# Mutating a nanobody against a stress-response A/B barrel protein

The target is a stress-response A/B barrel domain-containing protein from Clostridia.

Target sequence: MVRHIIFWTFSDKVNDSNRKEVLKMMSDSVKNLVGKIPGLIKAEIGENFADSDCDFVFYAEFERMENIPAFQVHPLHIAHKERSAPYVKTRFVADYVSE

Starting nanobody, numbered sequentially along the chain: QVQLVESGGGLVQAGGTLKLSCAASGSIADIHSLAWYRQAPGKQRELVASIKSSGYIYYADSVKGRFTISKDNAENTLYLRMNSLKPEDTAVYYCKARKIIGDGRFVYWGQGTQVTVSS

Backbone model:
């Protein structure tokens, strides 16, 4: 099992009035990819409640390492990135193998 | 690069109210998160409350419903209103700022203000 984790910060377009709506849009968007992108087993968005360097996390599980580069170029993932782009600023990525 | 100075601590009887302030030496409008921590003697420093630039506010369970975090961007000041104070709230209270600039991660701490709650 391969895990793909991205720690994100929000852009300045996210504030108290739209934060929940943005998180819901992104969560629905990534969940919709499961079953449509080969090798993608699980995808979720989680809001960070800790006092740390990120606002939310994208968590994904893949069958094989080769599924990650294929995911990156998949049209449905690209559409997700385009919907989310106005609302995100910085990221930090980790990929690892686990049972 | 950012200096933080706490004030408003003191001695108060149980059930009382205090309002802590944290003055920043620069704009807080673009700071990623602001927080209050506290440390009682012999204990680890713990998160009390935080407010992120996104508007997300967190409270530790031990203070939820009694404490209110807020900020004033015009005055560059973070606040903690503490109601219904208990002896277990006795600690040094610290202000913390987290700033993210590109790949840079910066954390700033104040010197602390003593809060003592007597029975």
């Amino acid at each position: 099992m391969v895990r793909h984790i991205i720690f994100w910060t929000f852009s300045d377009k996210v504030n108290d009035s739209n934060r929940k709506e943005v998180l819901k849009m992104m969560s629905d968007s990534v969940k919709n990819l499961v079953g449509k992108i080969p090798g993608l087993i699980k995808a979720e968005i989680g809001e960070n409640f800790a006092d740390s360097d990120c606002d939310f996390v994208f968590y994904a599980e893949f069958e094989r390492m080769e599924n990650i580069p294929a995911f990156q170029v998949h049209p449905l993932h690209i559409a997700h990135k385009e919907r989310s782009a106005p609302y995100v600023k910085t990221r930090f990525v980790a990929d690892y193998v686990s049972e | 690069q950012v200096q933080l100075v706490e004030s408003g601590g003191g001695l108060v009887q149980a059930g009382g109210t205090l309002k802590l302030s944290c003055a920043a030496s620069g704009s807080i409008a673009d700071i990623h998160s602001l927080a209050w921590y506290r440390q009682a003697p012999g204990k680890q420093r713990e998160l009390v409350a935080s407010i992120k630039s996104s508007g997300y506010i967190y409270y530790a369970d031990s203070v939820k419903g009694r404490f209110t975090i807020s900020k004033d961007n015009a005055e560059n000041t973070l606040y903690l209103r503490m109601n219904s104070l208990k002896p277990e709230d006795t600690a040094v209270y610290y202000c913390k700022a987290r700033k993210i600039i590109g790949d840079g991660r910066f954390v700033y701490w104040g010197q602390g203000t003593q809060v003592t709650v007597s029975s």

All structures and binding outcomes here are computed predictions, and none has been measured.

## 1. S53L, Y58F and R105H

For this mutant, the predicted strength of binding shrinks, so the starting nanobody remains the working design. Leu53 in CDR2 only grazes the target, while Phe58 and His105 preserve packing on target Phe49 and Asp53, respectively. Elsewhere, binder His32 loses its hydrogen bond to the backbone of target Ser52, and binder Ile100 leaves target Asp53. No single mutation can be blamed.

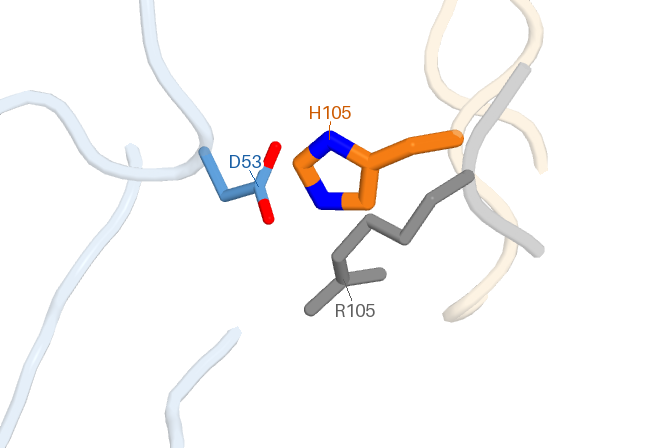
R105H beside target Asp53, with the old side chain gray, the new one orange and the target blue. The close-ups each come from a single predicted structure, whose polar contacts are dashed; some don't hold up in repeat predictions, and the text doesn't count them.

## 2. K96N, R98H and G102T

One would expect this CDR3 mutant to bind far more weakly than the working design. Beforehand, binder Lys96 forms a salt bridge with target Asp51, and binder Arg98 pairs with target Asp51 and Asp53. The mutant cannot be placed reliably, so its contacts are unknown. Removing positive charge from opposite this acidic loop is a plausible cause.

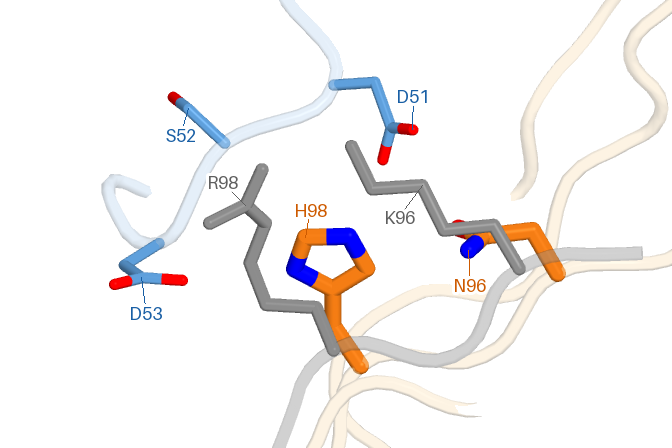
R98H and K96N with target Asp51, Ser52 and Asp53.

## 3. S53K

With S53K in place, the binder is predicted to outperform the working design. Ser53 in CDR2 merely brushes target Val14, whereas the longer, positively charged lysine reaches Asp12 in the same target loop. The resulting salt bridge probably accounts for the gain, and S53K is carried forward.

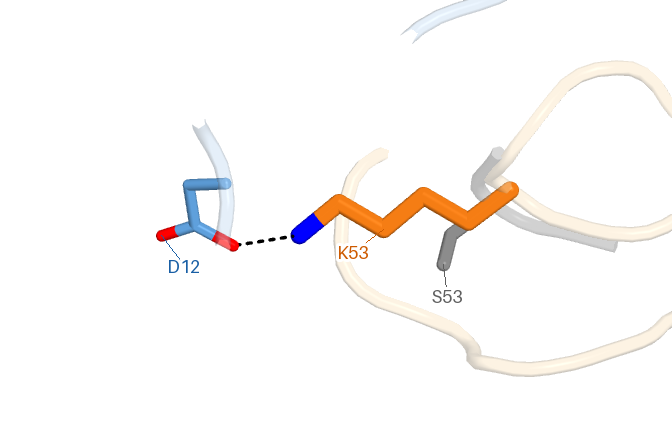
S53K with target Asp12.

## 4. K52L, R98M and G102D

The computed strength of binding falls steeply for this mutant, and no dependable bound structure emerges. Leucine cannot supply the hydrogen bonds that binder Lys52 donates to the backbone of target Asn48 and Ala50, nor can methionine form the salt bridges of binder Arg98. The added aspartate may also suit an acidic surface poorly.

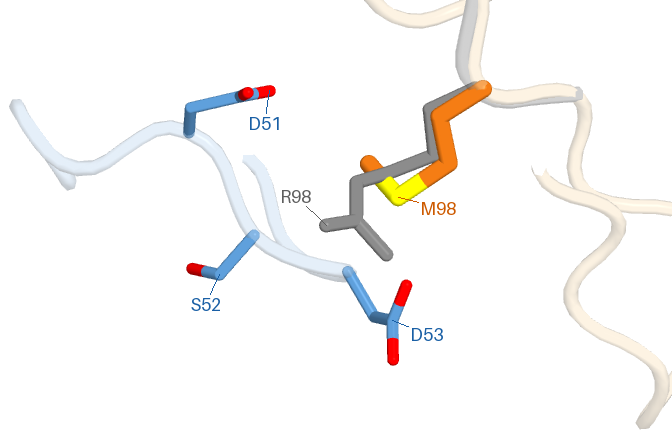
R98M, overlaid on the earlier design's pose, with target Asp51, Ser52 and Asp53.

## 5. R98K

One would expect R98K alone to bind much more weakly than the working design. Besides its salt bridges, binder Arg98 hydrogen-bonds to the backbone of target Asp51 and rests against target Ser52 and Asp53. Lysine keeps the charge, yet yields no trustworthy complex. The loop seems to need arginine's flat guanidinium group, which donates hydrogen bonds in several directions.

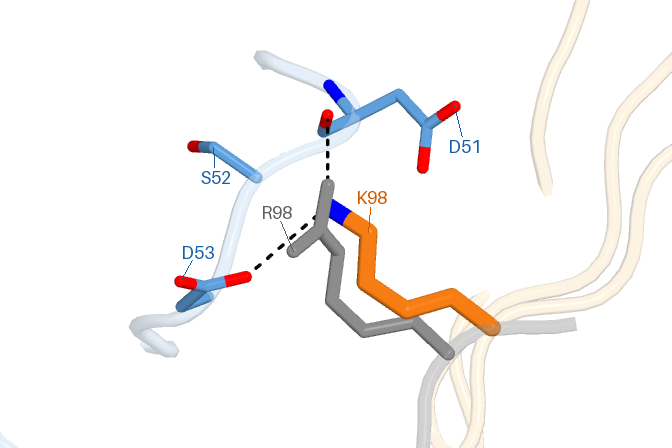
R98K with target Asp51, Ser52 and Asp53.

## 6. Y56I

With Y56I, the modelled binder falls far short of the working design. Tyr56 in CDR2 lies against target Arg19, Glu47 and Phe49, spanning a helix, a strand and a loop. Isoleucine misses Phe49, and neighbouring binder contacts rearrange. A short, branched side chain apparently cannot cover this patch as a ring does.

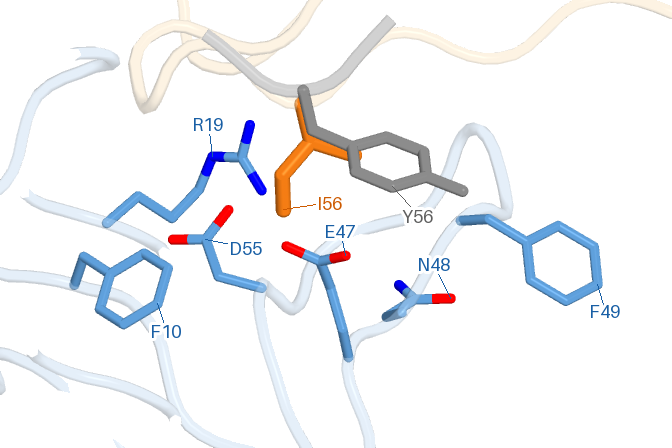
Y56I with target residues including Arg19, Glu47 and Phe49.

## 7. K52V, G55D and Y58M

For this CDR2 mutant, predicted binding weakens greatly. Binder Val52 gives up lysine's hydrogen bonds to the target backbone and, like Met58, leans on target Phe49. Binder Asp55 gains salt bridges to target Arg19 and Lys20, but the nanobody shifts, and its Lys53 trades target Asp12 for target Asp55. New charge pairs evidently need not compensate for a disturbed interface.

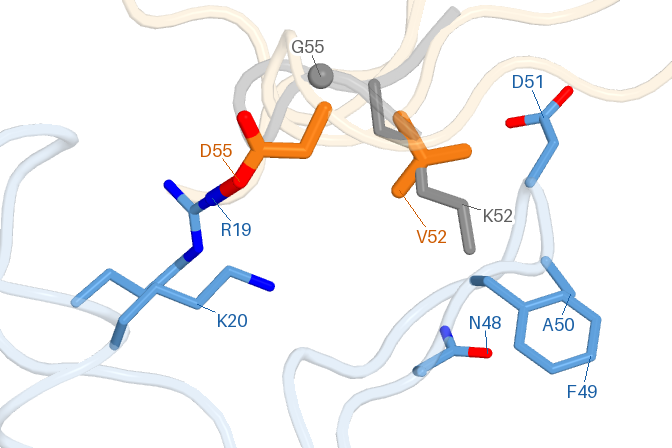
K52V and G55D near target Arg19, Lys20 and Phe49, with the old binder overlaid on the new pose.

## 8. S54F

One would expect S54F to hold the target far less tightly than the working design does. Ser54 in CDR2 nestles against target Phe10 and Arg19 and shares a backbone-to-backbone hydrogen bond with target Asp16. Phenylalanine adds packing on target Val14 and Asp55 but loses that bond, suggesting that its bulk prevents the backbones from approaching closely.

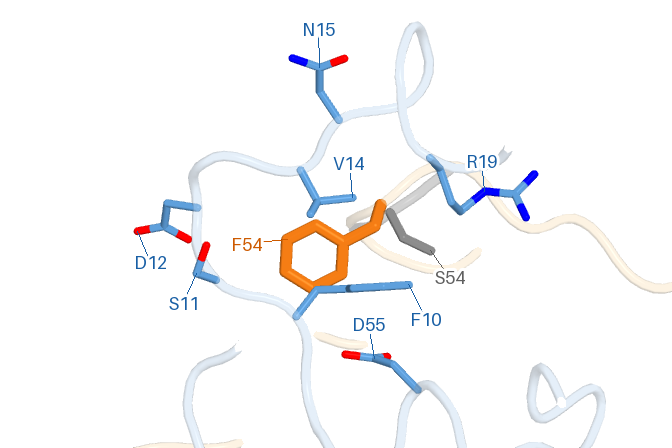
S54F with target residues including Phe10, Val14, Arg19 and Asp55.

## 9. G102N

With G102N in place, the binder roughly matches the working design in the predictions. Glycine and asparagine at this CDR3 position both just skim target Thr90, so the added amide appears to find no partner. The mutation is not retained.

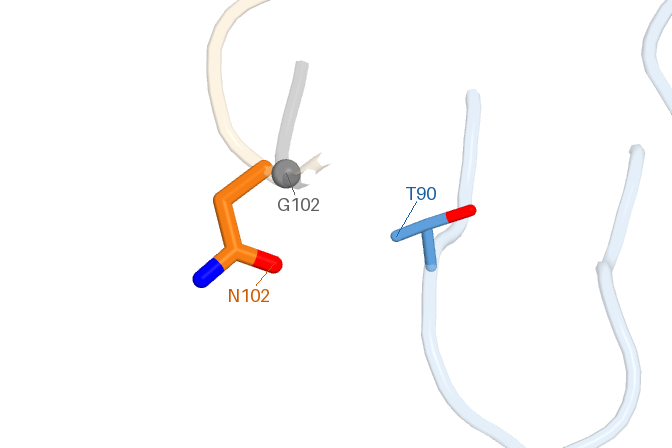
G102N with target Thr90.

## 10. H32F

For the H32F mutant, the computed strength of binding grows. His32 in CDR1 hydrogen-bonds to the backbone of target Ser52 and touches target Cys54. Phenylalanine gives up the bond but lies across target Thr9, Asp53, Cys54 and Asp55. Broader packing seems to outweigh the polar contact, and H32F joins S53K in the working design.

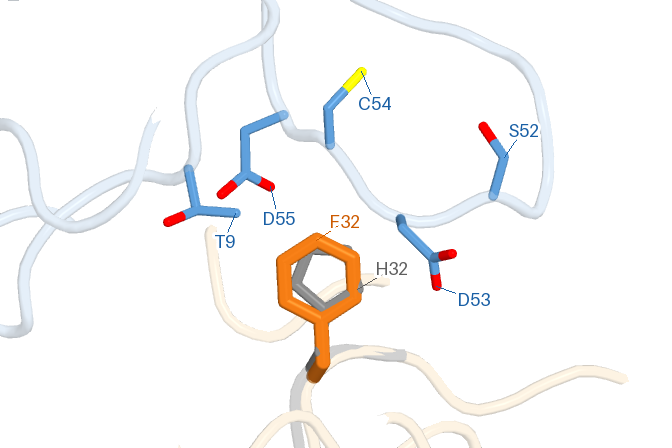
H32F with target Thr9 and Ser52 through Asp55.

## 11. S54F alongside Phe32

One would expect S54F to bind far more weakly than this working design too. The ring now contacts target Phe10, Ser11, Asp12 and Val14, but serine's backbone bond to target Asp16 and its packing on target Arg19 again disappear. The repetition strengthens the case for a small residue here.

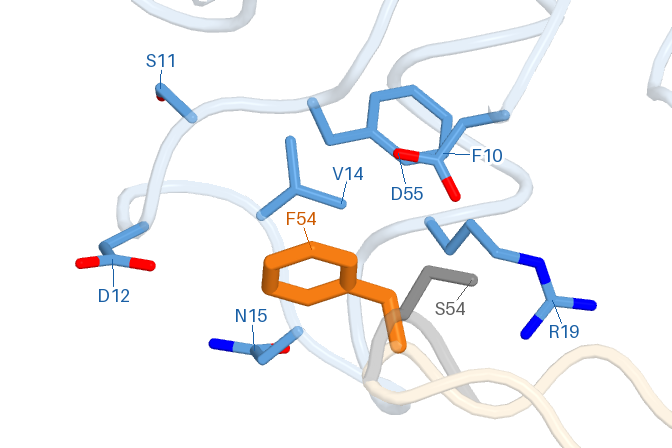
S54F with target residues including Phe10, Ser11, Asp12 and Val14.

## 12. R98T

With R98T, the binder is predicted to underperform the working design by a wide margin. Short, neutral threonine scarcely reaches target Asp53, and arginine's salt bridges, backbone hydrogen bond and packing are all gone. Together with R98K, this suggests that the position needs both charge and shape.

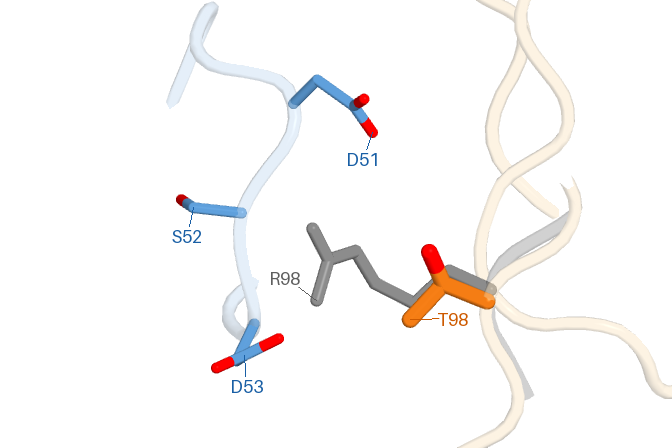
R98T with target Asp51, Ser52 and Asp53.

## 13. K52R, Y56F and I101V

For this mutant, modelled binding strengthens. Binder Lys52 hydrogen-bonds to the backbone of target Asn48, Ala50 and Cys54. Arginine keeps the Asn48 bond and engages target Asp55 through both its backbone and a salt bridge. Binder Phe56 retains tyrosine's packing partners, and position 101 makes no lasting contact either way. The salt bridge is a plausible contributor, although no mutant isolates it. All three mutations are carried forward.

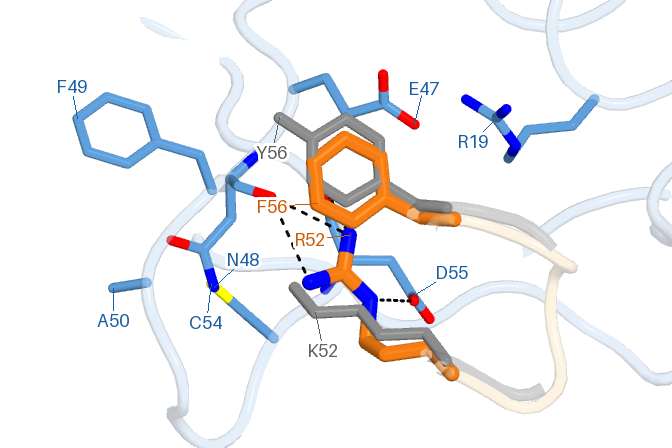
K52R and Y56F with target residues including Arg19, Asn48, Phe49 and Asp55.

## 14. K53R

One would expect K53R to bind about as tightly as the working design. Arginine loses lysine's salt bridge to target Asp12 and only grazes target Phe10 and Val14. The contacts do not explain this tolerance. Positive charge in the vicinity may matter more than that particular bridge. Lys53 stays in the binder.

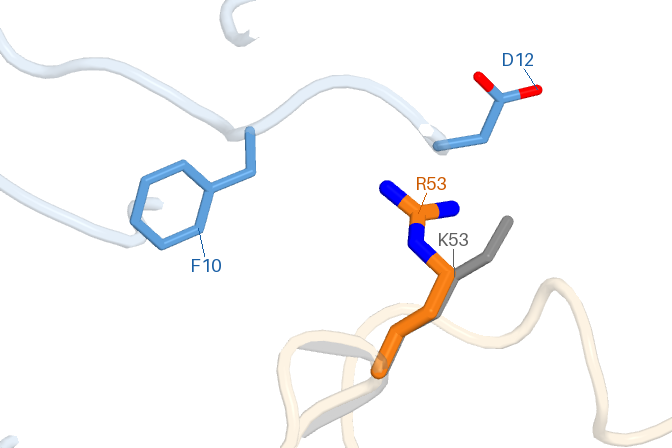
K53R with target Phe10 and Asp12.

## 15. F32K, F56Y and F106Y

With these mutations, the binder is computed to underperform the working design. Binder Lys32 exchanges broad packing for a salt bridge to target Asp55 and a hydrogen bond to the backbone of target Asp53. In the binder, Tyr56 packs as before, Tyr106 has no stable target contact, and Arg52 changes backbone partners. Losing the Phe32 ring may be costly, but the effects cannot be separated.

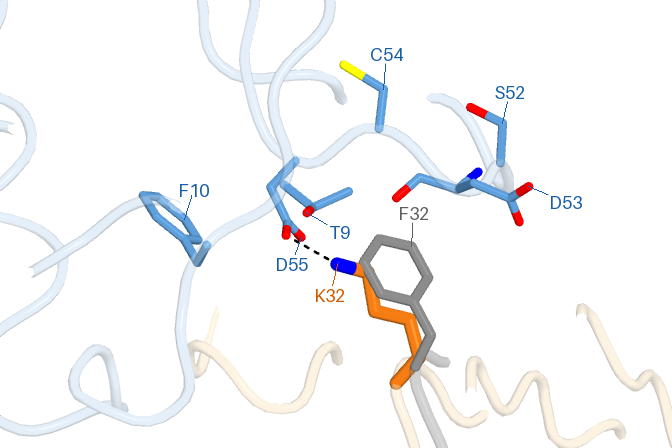
F32K with target Thr9, Phe10 and Ser52 through Asp55.

## 16. F56R

For F56R, the predicted strength of binding declines. Arginine keeps the ring's packing partners and gains a salt bridge to target Glu47, but brings positive charge close to target Arg19. Repulsion may offset the attraction. Binder Arg52 also moves its backbone hydrogen bonds from target Asn48 and Asp55 to target Ala50, Ser52 and Cys54.

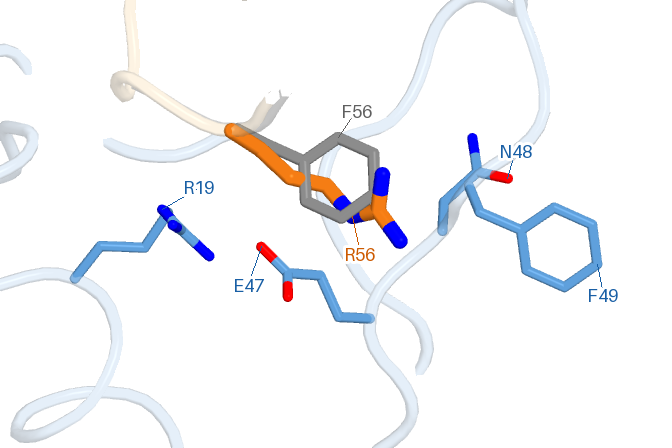
F56R with target Arg19, Glu47, Asn48 and Phe49.

## 17. G55F

One would expect G55F to bind much more weakly than the working design. Gly55 in CDR2 lightly touches target Asp16 and Arg19. Phenylalanine settles against target Asn15 and Asp16, but binder Arg52 loses its bond to the backbone of target Asp55, binder Lys53 its salt bridge, and binder Ser54 its contact with target Phe10. Glycine's small size or flexibility probably lets these neighbours sit properly.

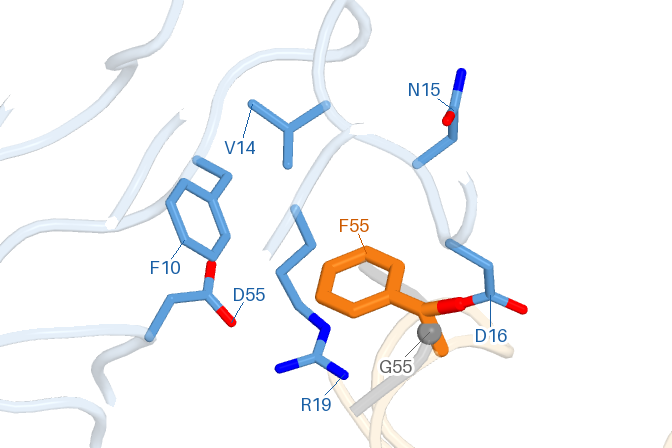
G55F with target residues including Phe10, Asn15, Asp16 and Arg19.

## 18. F56H

With F56H in place, the binder trails the working design in predicted affinity. Histidine still meets target Arg19, Glu47 and Phe49, while binder Arg52 rearranges as it does with F56R. The smaller, more polar ring may cover this patch less well, and Phe56 is kept.

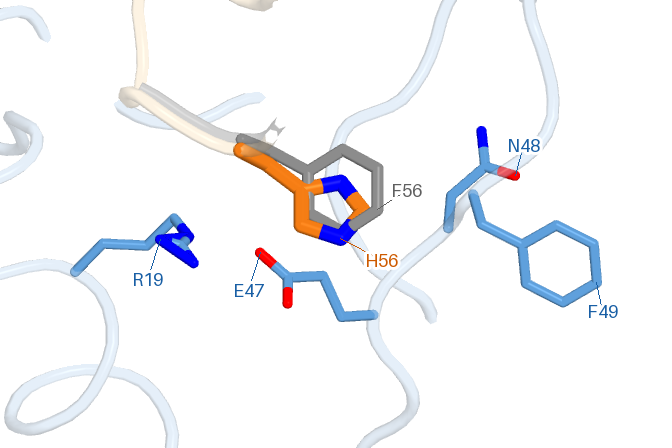
F56H with target Arg19, Glu47, Asn48 and Phe49.

## What the target asks of a binder

The best design overall carries H32F, K52R, S53K, Y56F and I101V. Its interface is confidently modelled, and it is predicted to bind far better than the starting nanobody.

Final sequence: QVQLVESGGGLVQAGGTLKLSCAASGSIADIFSLAWYRQAPGKQRELVASIRKSGFIYYADSVKGRFTISKDNAENTLYLRMNSLKPEDTAVYYCKARKIVGDGRFVYWGQGTQVTVSS

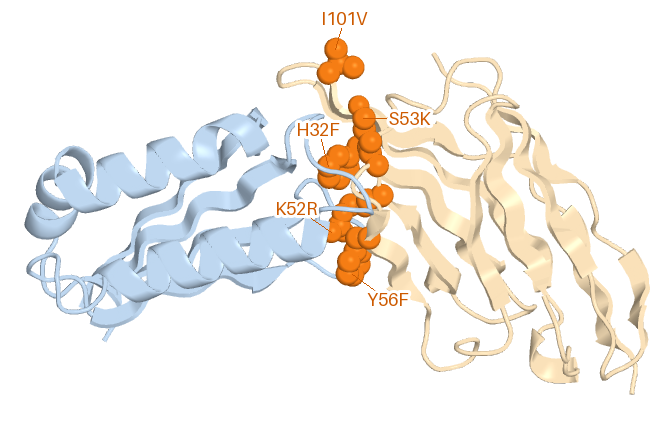
The whole final complex, with the target pale blue, the binder pale orange and side chains that differ from the start as orange spheres.

The predictions favor positive side chains facing the target's loop aspartates. Binder Arg98 appears central, gripping target Asp51 and Asp53, with binder Lys96 and framework Tyr37 also holding Asp51. In CDR2, Arg52 pairs with target Asp55, and either lysine or arginine serves at binder position 53.

They also favor phenylalanine at binder position 32, over target Thr9 and Asp53 through Asp55, and a large, uncharged aromatic ring at binder position 56, across target Arg19, Glu47 and Phe49. Binder positions 54 and 55 fare best as serine and glycine.

The predictions argue against replacing binder Arg98, even with lysine, adding bulk at binder positions 54 and 55, or putting a branched, charged or smaller polar side chain at position 56. An added salt bridge offers no assurance of tighter predicted binding when it comes with a nearby like charge or displaces existing contacts.